The target is a bacterial globin, a member of a family of helical, heme-binding proteins.

Target sequence: MVDLTEEQVYARVGEEGFARLVRAFYAQVPGDDILGPMYPPADLDGAEIRLRDFLVGRFGGPPRYVEQRGHPRLRMRHMPFAIDQRARDRWMVLMENALDEARLPHDVTALMREFLDGVATFMINRT

The binder is an antibody Fv, which starts as: VH: QVQLVQSGAEVKKPGASVKVSCKAFGYDLIYLDIHWVRQAPGQGLEWVGWIDLLARGTNYAQKFQGRVTMTRDTSISTAYMELSRLRSDDTAVYYCARFNDDLSGFDIWGQGTMVTVSS VL: DIQMTQSPSSVSASVGDRVTIACRASESIGNFLNWYQQRPGKAPQLLIYAASNLQSGVPSRFSGSGSGTDFTLTINSLQPEDFATYYCQQSDPDPFTFGGGTKLEIK

Folding the sequences together gives this model.
Amino acid sequence: MVDLTEEQVYARVGEEGFARLVRAFYAQVPGDDILGPMYPPADLDGAEIRLRDFLVGRFGGPPRYVEQRGHPRLRMRHMPFAIDQRARDRWMVLMENALDEARLPHDVTALMREFLDGVATFMINRT
Amino acid sequence: QVQLVQSGAEVKKPGASVKVSCKAFGYDLIYLDIHWVRQAPGQGLEWVGWIDLLARGTNYAQKFQGRVTMTRDTSISTAYMELSRLRSDDTAVYYCARFNDDLSGFDIWGQGTMVTVSS
Amino acid sequence: DIQMTQSPSSVSASVGDRVTIACRASESIGNFLNWYQQRPGKAPQLLIYAASNLQSGVPSRFSGSGSGTDFTLTINSLQPEDFATYYCQQSDPDPFTFGGGTKLEIK
Repeated sequence: MVDLTEEQVYARVGEEGFARLVRAFYAQVPGDDILGPMYPPADLDGAEIRLRDFLVGRFGGPPRYVEQRGHPRLRMRHMPFAIDQRARDRWMVLMENALDEARLPHDVTALMREFLDGVATFMINRT
Repeated sequence: QVQLVQSGAEVKKPGASVKVSCKAFGYDLIYLDIHWVRQAPGQGLEWVGWIDLLARGTNYAQKFQGRVTMTRDTSISTAYMELSRLRSDDTAVYYCARFNDDLSGFDIWGQGTMVTVSS
Repeated sequence: DIQMTQSPSSVSASVGDRVTIACRASESIGNFLNWYQQRPGKAPQLLIYAASNLQSGVPSRFSGSGSGTDFTLTINSLQPEDFATYYCQQSDPDPFTFGGGTKLEIK
């Protein structure tokens, strides 16, 4: 098999695959002692939609995120939130649990894990 | 430390296309937000567009829509801008620049590529 | 699109002078305003970001002020290396737009 590329993931898992992953992640957030306080309760549904649309566009699906929000400006948009190493590590713990729960193909899961881990580190804005 | 190194000067006839490269050193291209800015001789700076690899998006200034394409090759850490159906008023120095999201500004610039369009 | 208007388009000054350059946005841009210096034959260099913050390595004789629609770059005690062209630029939202530039010439 030719190595799976990021733009091929959407064809493999579809809208439902991304929806399962992101929902599984956000289901954990309200009860988490580190991440829960970081998310405004009124914005949790919005946050879920934004992350889903970002990942869909990133992995070869419709580019809804960029069409609706323009340039991502991820670090600027997260500047009000204190994202340190602890928050980054917890985010990946919850994301790993969500990857396991989503039951995506193993090659897809590995590719997505690598991307999400790198982005989680990229988003650190507090040392 | 991030450096952007661009391809050499180009001379083109009207109607041709040009593809300018911008190679990044010292940082993973996936996290670089690359913009293209041009400057006609004796004139000011004009934004052409951006390419972002995290979101896999591009956006072009309206005057370039349909004539510009921005692409990348992550295996060689290189971004590209291709401008087609060239005309004499496309003669300019073309810069690639890193947009630093923490500063909201262009903090690293390539050296520029002169593109001359003449009959 | 947000129009950026710079004034003056050129200014002649002597070493040691104080110079101010104005930049006006066609609508409010908060503090999302940058200043760049461009020496002849060189790429632009970021001087000031977010209206008033000096980029690393920029001498303290440069300062920026303003918010909303009206912004000013001030250069105190001009030095020979400061004779260049200066551009303002709005940095949120797309499309990013530049002022027309201000050429600072030695008198």

Residues are numbered sequentially along each chain. The site on the target includes a loop, H71–R73, and surrounding helices that present hydrophobic residues (F54, L74, F115, F122) and charged ones (E6, E7, R58, R75). All structures and binding effects here are computed predictions, not measurements. Each mutant is made from, and compared with, the best design so far, called the incumbent.

## Mutant 1

With heavy-chain H35→N and L54→F, is binding stronger or weaker? Much weaker, by prediction. Heavy-chain L54 rests against target F115 and F122, while heavy-chain H35 only grazes target H71. Phenylalanine keeps the hydrophobic character but may be too bulky for the space leucine fills. The mutant has no reliable modelled pose, and either mutation could be responsible.

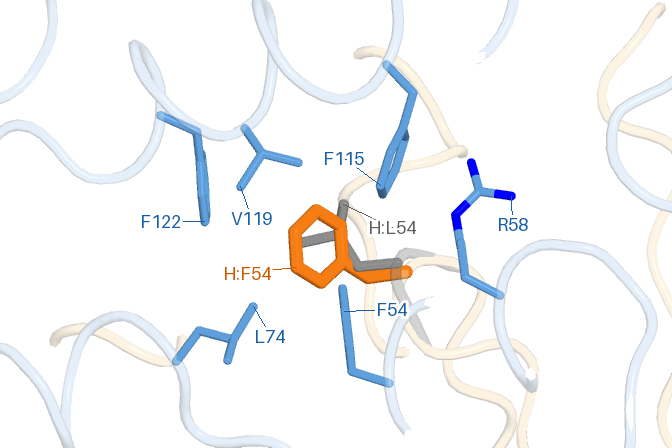
Heavy-chain L54→F is shown with the old side chain in gray, the new one in orange, and target residues including F54, F115 and F122 in blue. These views use one predicted model apiece and draw its polar contacts as dashes; the discussion ignores those that don't recur across predictions.

## Mutant 2

Is heavy-chain Y31→V, with light-chain S91→E and D94→Y, positive, negative or neutral for affinity? Strongly negative, the prediction says. Heavy-chain Y31 lies against target G118 and F122 and hydrogen-bonds to that glycine's backbone; valine lacks both its reach and its hydroxyl. The light-chain S91 backbone bonds to target R73, and light-chain D94 brushes target H71. The mutant cannot be placed confidently, so losing the tyrosine is only one possible cause.

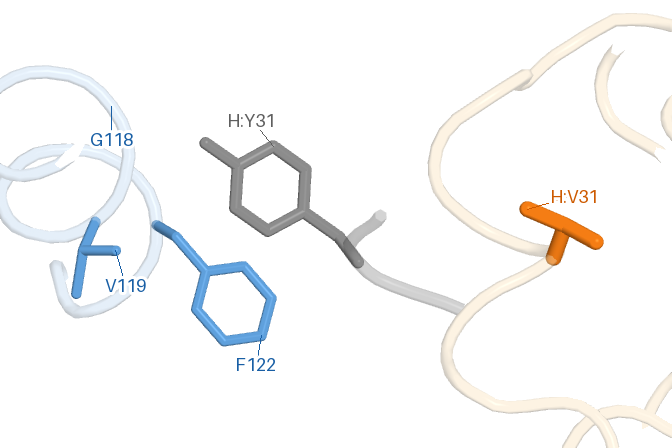
Heavy-chain Y31→V is laid onto the incumbent's pose beside target G118, V119 and F122.

## Mutant 3

Would heavy-chain D33→Y with light-chain P93→L hurt the binder's grip? Yes, predicted binding falls sharply, and the pose becomes uncertain. Heavy-chain D33 touches and hydrogen-bonds to target H71, whereas light-chain P93 makes no lasting contact. A large ring might crowd the histidine, though removing a proline could also reshape the light-chain loop.

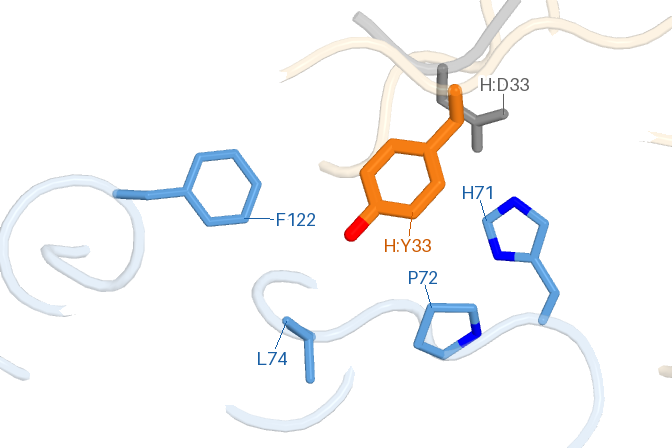
Heavy-chain D33→Y appears with target H71, P72, L74 and F122.

## Mutant 4

If heavy-chain R56→Q and F99→Y are made, is the result a stronger or weaker binder? A far weaker one is predicted, with no dependable pose. Heavy-chain R56 forms salt bridges with target E6 and E7, and heavy-chain F99 leans on target R73. Neutral glutamine would relieve a close approach to the positive target R58 but forfeit those bridges. The effect of tyrosine's added hydroxyl cannot be separated out.

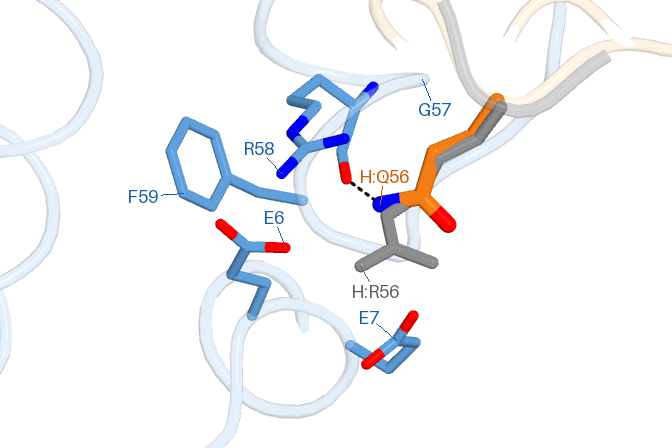
Heavy-chain R56→Q is drawn near target E6, E7 and R58.

## Mutant 5

In what direction, if any, do heavy-chain F99→E and light-chain S91→E move binding? Steeply downward, as computed. Both original residues meet target R73, the phenylalanine by packing and the serine through its backbone. Acids might seem natural partners for arginine, but heavy-chain D101 and light-chain D92 already pair with it. Crowded negative charge or lost packing could explain the drop, though no trustworthy pose confirms either.

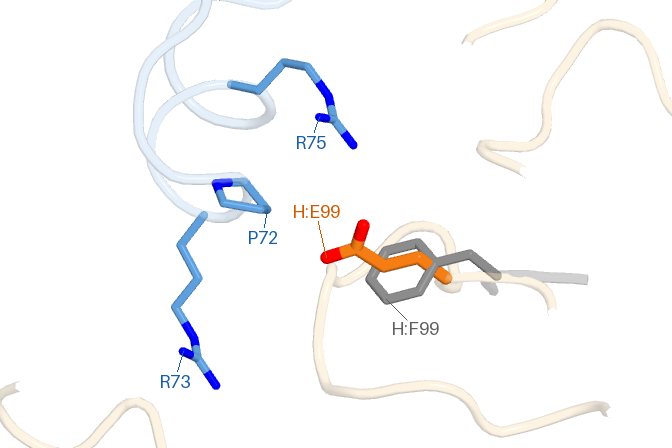
Heavy-chain F99→E is shown with target P72, R73 and R75.

## Mutant 6

Which word fits binding after heavy-chain H35→Y, D52→Y and F99→E, stronger or weaker? Weaker, by a wide predicted margin. The original residues meet the target loop, lightly at H71 and more firmly at P72 and R73, respectively. The new contacts are unresolved. Losing the heavy-chain F99 ring is again a candidate cause, but no mutation is isolated.

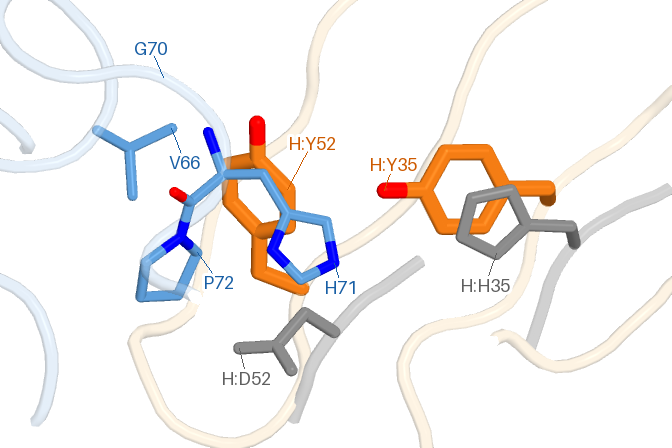
Heavy-chain D52→Y and H35→Y appear with target V66, G70, H71 and P72.

## Mutant 7

How would you rate heavy-chain D52→Y with D101→V for affinity? Very negative, in the prediction, with no settled pose. Heavy-chain D52 touches target P72. Heavy-chain D101 does much more, pairing with target R73 and hydrogen-bonding to the backbone of target L74, R75 and M76. Aspartate suits the exposed amides at the start of a helix, and valine's side chain cannot bond to them, a plausible source of the loss.

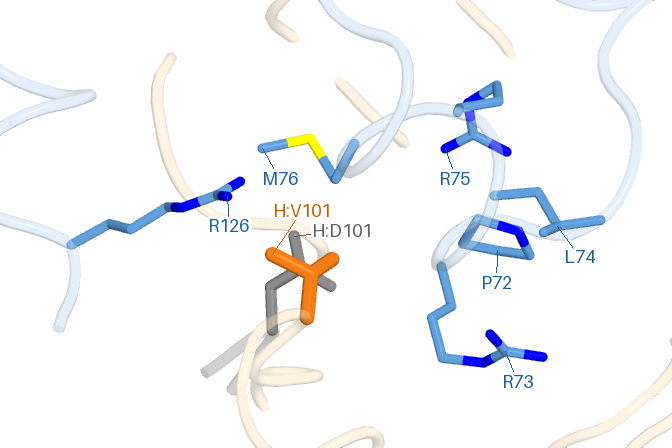
Heavy-chain D101→V is drawn with target R73, L74, R75 and M76.

## Mutant 8

Do heavy-chain I30→D and S104→Y, with light-chain D92→N, loosen the grip? Yes, modelled binding weakens, though less severely than in the earlier mutants. Heavy-chain I30 contacts target F115, a poor partner for a charged aspartate. Heavy-chain S104 hydrogen-bonds to target R73, and light-chain D92 forms a salt bridge there that asparagine cannot keep. Any of these changes may matter, as the pose is uncertain. The starting design remains the incumbent.

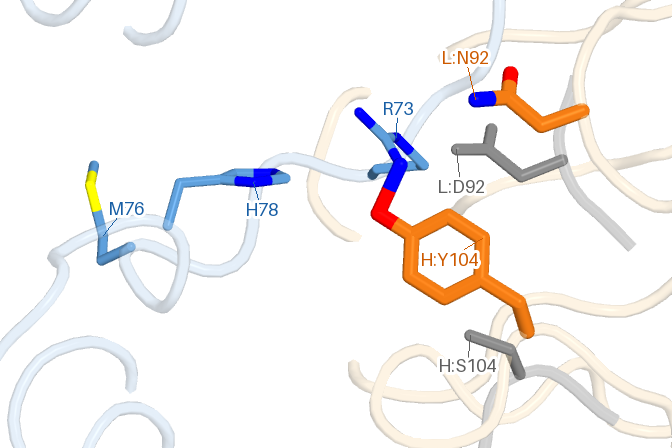
Heavy-chain S104→Y and light-chain D92→N are shown with target R73, M76 and H78.

## Mutant 9

Would you call the binder stronger or weaker after heavy-chain A55→F and G57→A? Stronger, as predicted. Heavy-chain A55 touches target F54 and P72; phenylalanine keeps these contacts and reaches target H71 and L74, probably filling spare hydrophobic space. Heavy-chain position 57 only skims target V66 before and after. Elsewhere, heavy-chain D52 gains a hydrogen bond to target H71, while heavy-chain Y31 loses its bond to target G118. The ring offers an attractive explanation, but the mutations are tested together, and both pass into the new incumbent.

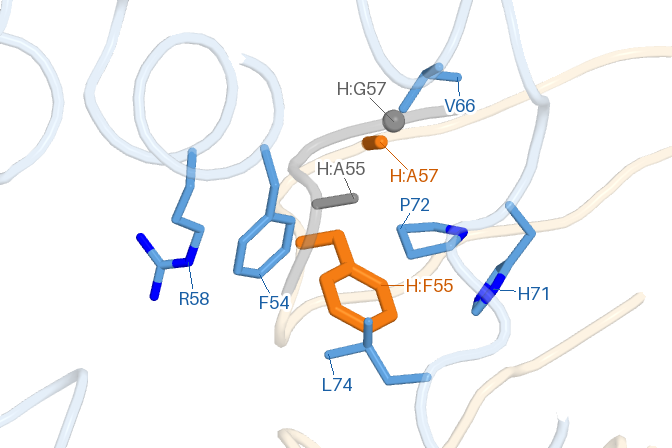
Heavy-chain A55→F and G57→A appear among target F54, V66, H71, P72 and L74.

## Mutant 10

Which way, if any, does binding move with heavy-chain L53→E and light-chain S91→Q? It is expected to stay about level. The leucine grazes target R58, while the glutamate replacing it sits near the like charge of target E6. Light-chain positions 91 and 92 lose their bonds to target R73. New packing of heavy-chain L54 against target F115 and heavy-chain A57 against target V66 may compensate. Neither mutation is kept.

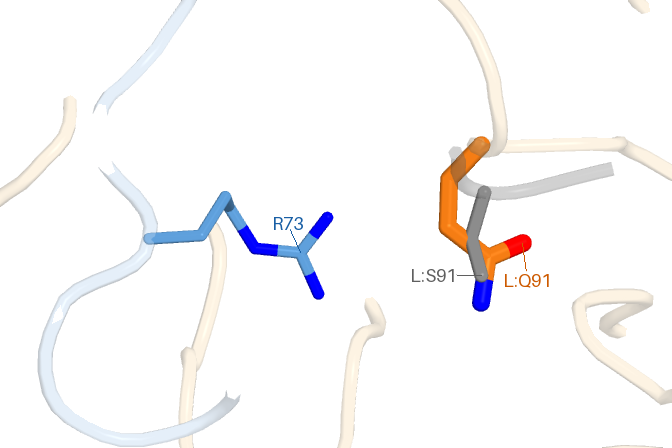
Light-chain S91→Q is drawn beside target R73.

## Mutant 11

Is heavy-chain F99→Q with light-chain D94→N a plus, a minus or neither for affinity? A large predicted minus, with no reliable pose. Light-chain D94 has only glancing contact with target G70 and H71, whereas heavy-chain F99 lies against target R73. Tyrosine, glutamate and glutamine at heavy-chain position 99 all accompany steep losses. This suggests a preference for a plain aromatic ring, although each comes with other mutations.

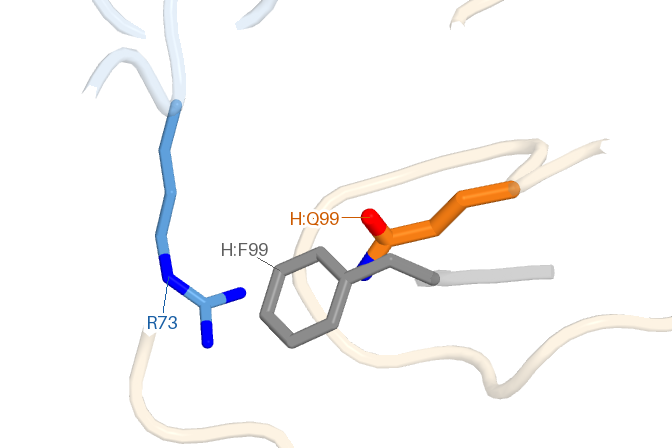
Heavy-chain F99→Q is shown beside target R73.

## Mutant 12

Would heavy-chain D33→L and W50→Y harm the binder's hold? Yes, computed binding is much weaker, and the pose shifts. Leucine loses the aspartate's hydrogen bond and packing with target H71. Tyrosine still meets that histidine but lacks the tryptophan's contact with target V66. Heavy-chain D101 also loses its salt bridge to target R73, so the disturbance seems to spread along the loop.

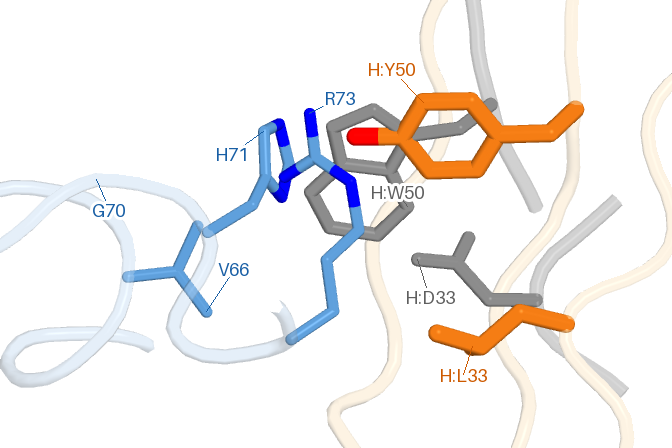
Heavy-chain W50→Y and D33→L appear with target V66, G70, H71 and R73.

## Mutant 13

Do heavy-chain D101→Y and S104→Q make a stronger or weaker binder? A much weaker one is expected. In a shifted pose, tyrosine still touches target R73 but gives up the salt bridge and the backbone bonds to target L74, R75 and M76. Glutamine trades serine's bond to target R73 for one to target R77 and touches target L74. These new contacts apparently cannot repay what is lost.

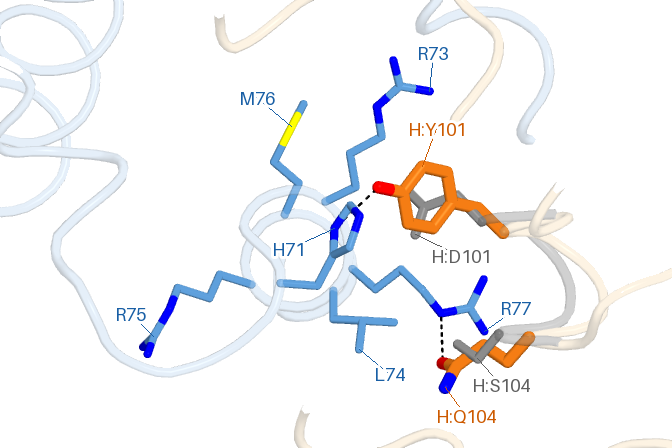
Heavy-chain D101→Y and S104→Q are drawn with target R73 through R77.

## Mutant 14

Where do heavy-chain L32→M and D33→N take binding? Upward, by prediction. Neither residue at heavy-chain position 32 holds a steady target contact. Asparagine, similar in shape to aspartate, preserves the hydrogen bond to target H71. Heavy-chain I30 now meets target R58 and F115, and heavy-chain Y31 regains its bond to target G118, while heavy-chain D52 and F55 lose contact with target H71. Contacts at the mutated positions do not explain the gain, which may be indirect. Both mutations join the incumbent.

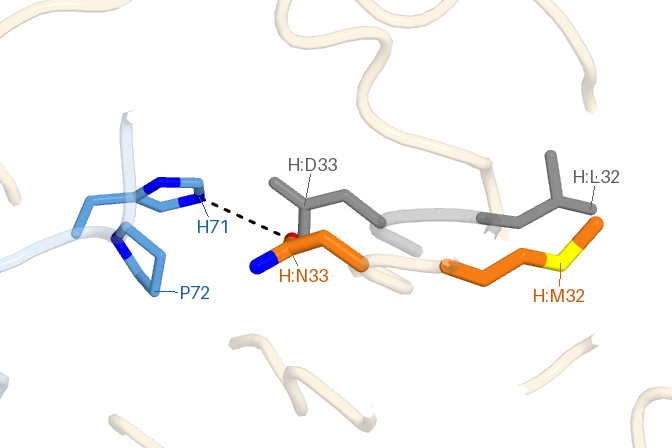
Heavy-chain D33→N and L32→M are shown with target H71 and P72.

## Mutant 15

Is stronger or weaker the word for heavy-chain I30→L with D101→E? Far weaker, as modelled. Leucine loses isoleucine's contact with target F115 and only brushes target R58. Glutamate keeps the aspartate's packing and backbone bonds, yet heavy-chain N33 switches its hydrogen bond from target H71 to R73. The longer acid may nudge the interface out of register, or the lost hydrophobic contact may matter more.

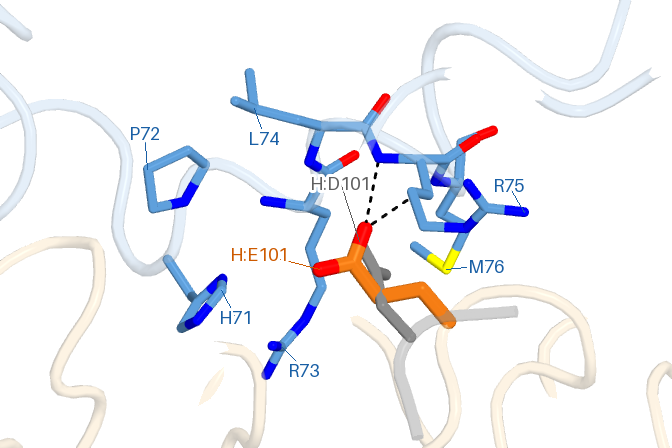
Heavy-chain D101→E appears with target H71 through M76.

## Mutant 16

Are heavy-chain N33→D, D52→Y and L53→E together positive, negative or neutral for affinity? Strongly positive, the prediction says, and all are kept. The restored aspartate both bonds to and packs against target H71, and the tyrosine maintains contact with target P72. The glutamate keeps a backbone bond to target R58 and adds a salt bridge to it. Heavy-chain D101 also recovers its bridge to target R73.

Better charge pairing and a ring against proline may both help, but context seems to matter. Heavy-chain D52→Y also occurs in mutants 6 and 7, and L53→E in mutant 10, where it forms no such bridge; none of those improves.

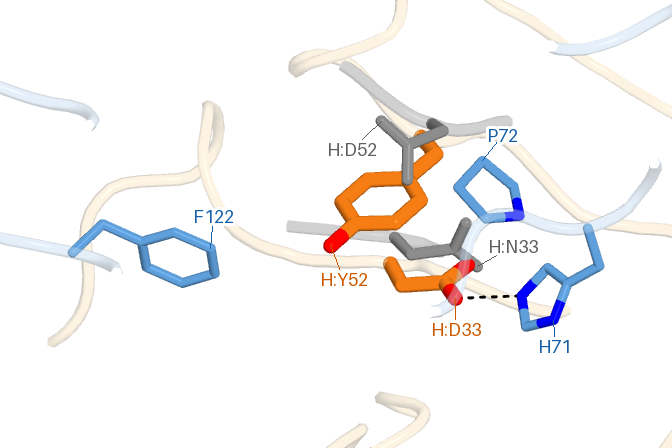
Heavy-chain N33→D and D52→Y are drawn with target H71, P72 and F122.

## The resulting design

Mutant 16 is the best overall, with far stronger predicted binding than the start. It carries heavy-chain L32→M, D52→Y, L53→E, A55→F and G57→A, with the light chain unchanged.

Its sequence is: VH: QVQLVQSGAEVKKPGASVKVSCKAFGYDLIYMDIHWVRQAPGQGLEWVGWIYELFRATNYAQKFQGRVTMTRDTSISTAYMELSRLRSDDTAVYYCARFNDDLSGFDIWGQGTMVTVSS VL: DIQMTQSPSSVSASVGDRVTIACRASESIGNFLNWYQQRPGKAPQLLIYAASNLQSGVPSRFSGSGSGTDFTLTINSLQPEDFATYYCQQSDPDPFTFGGGTKLEIK

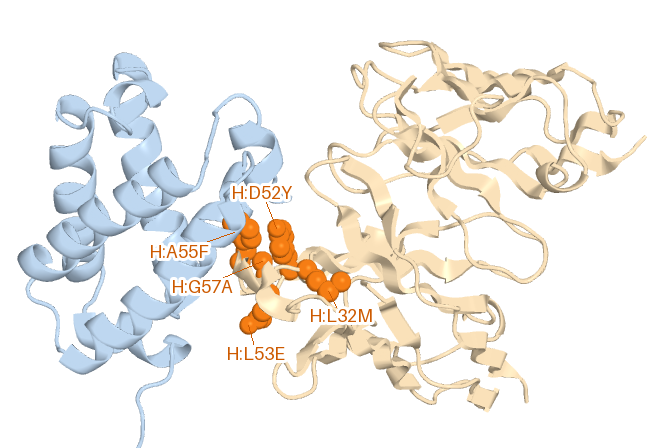
The final complex shows the target in pale blue and the binder in pale orange, with side chains that differ from the start as orange spheres.

What does this target want from a binder? Because every mutant combines changes, preferences at single positions are inferences. Around the target loop, the predictions favor a small hydrogen-bonding residue, aspartate or asparagine, at heavy-chain 33 facing target H71, with heavy-chain W50 and Y52 against target P72. They favor a short acid at heavy-chain 101 for the backbone of target L74–M76, which joins heavy-chain F99 and S104 and light-chain D92 around target R73.

On the hydrophobic surface, they favor heavy-chain I30, Y31 and L54 across target F115 and F122, and an aromatic ring at heavy-chain 55 reaching target F54 and L74. At the charged patch, they favor heavy-chain R56 opposite target E6 and E7 and, in the final setting, heavy-chain E53 opposite target R58.

The predictions argue against bulky or nonpolar residues at heavy-chain 33, against replacing heavy-chain R56, F99 or D101, and against assuming that a chemically similar side chain is harmless.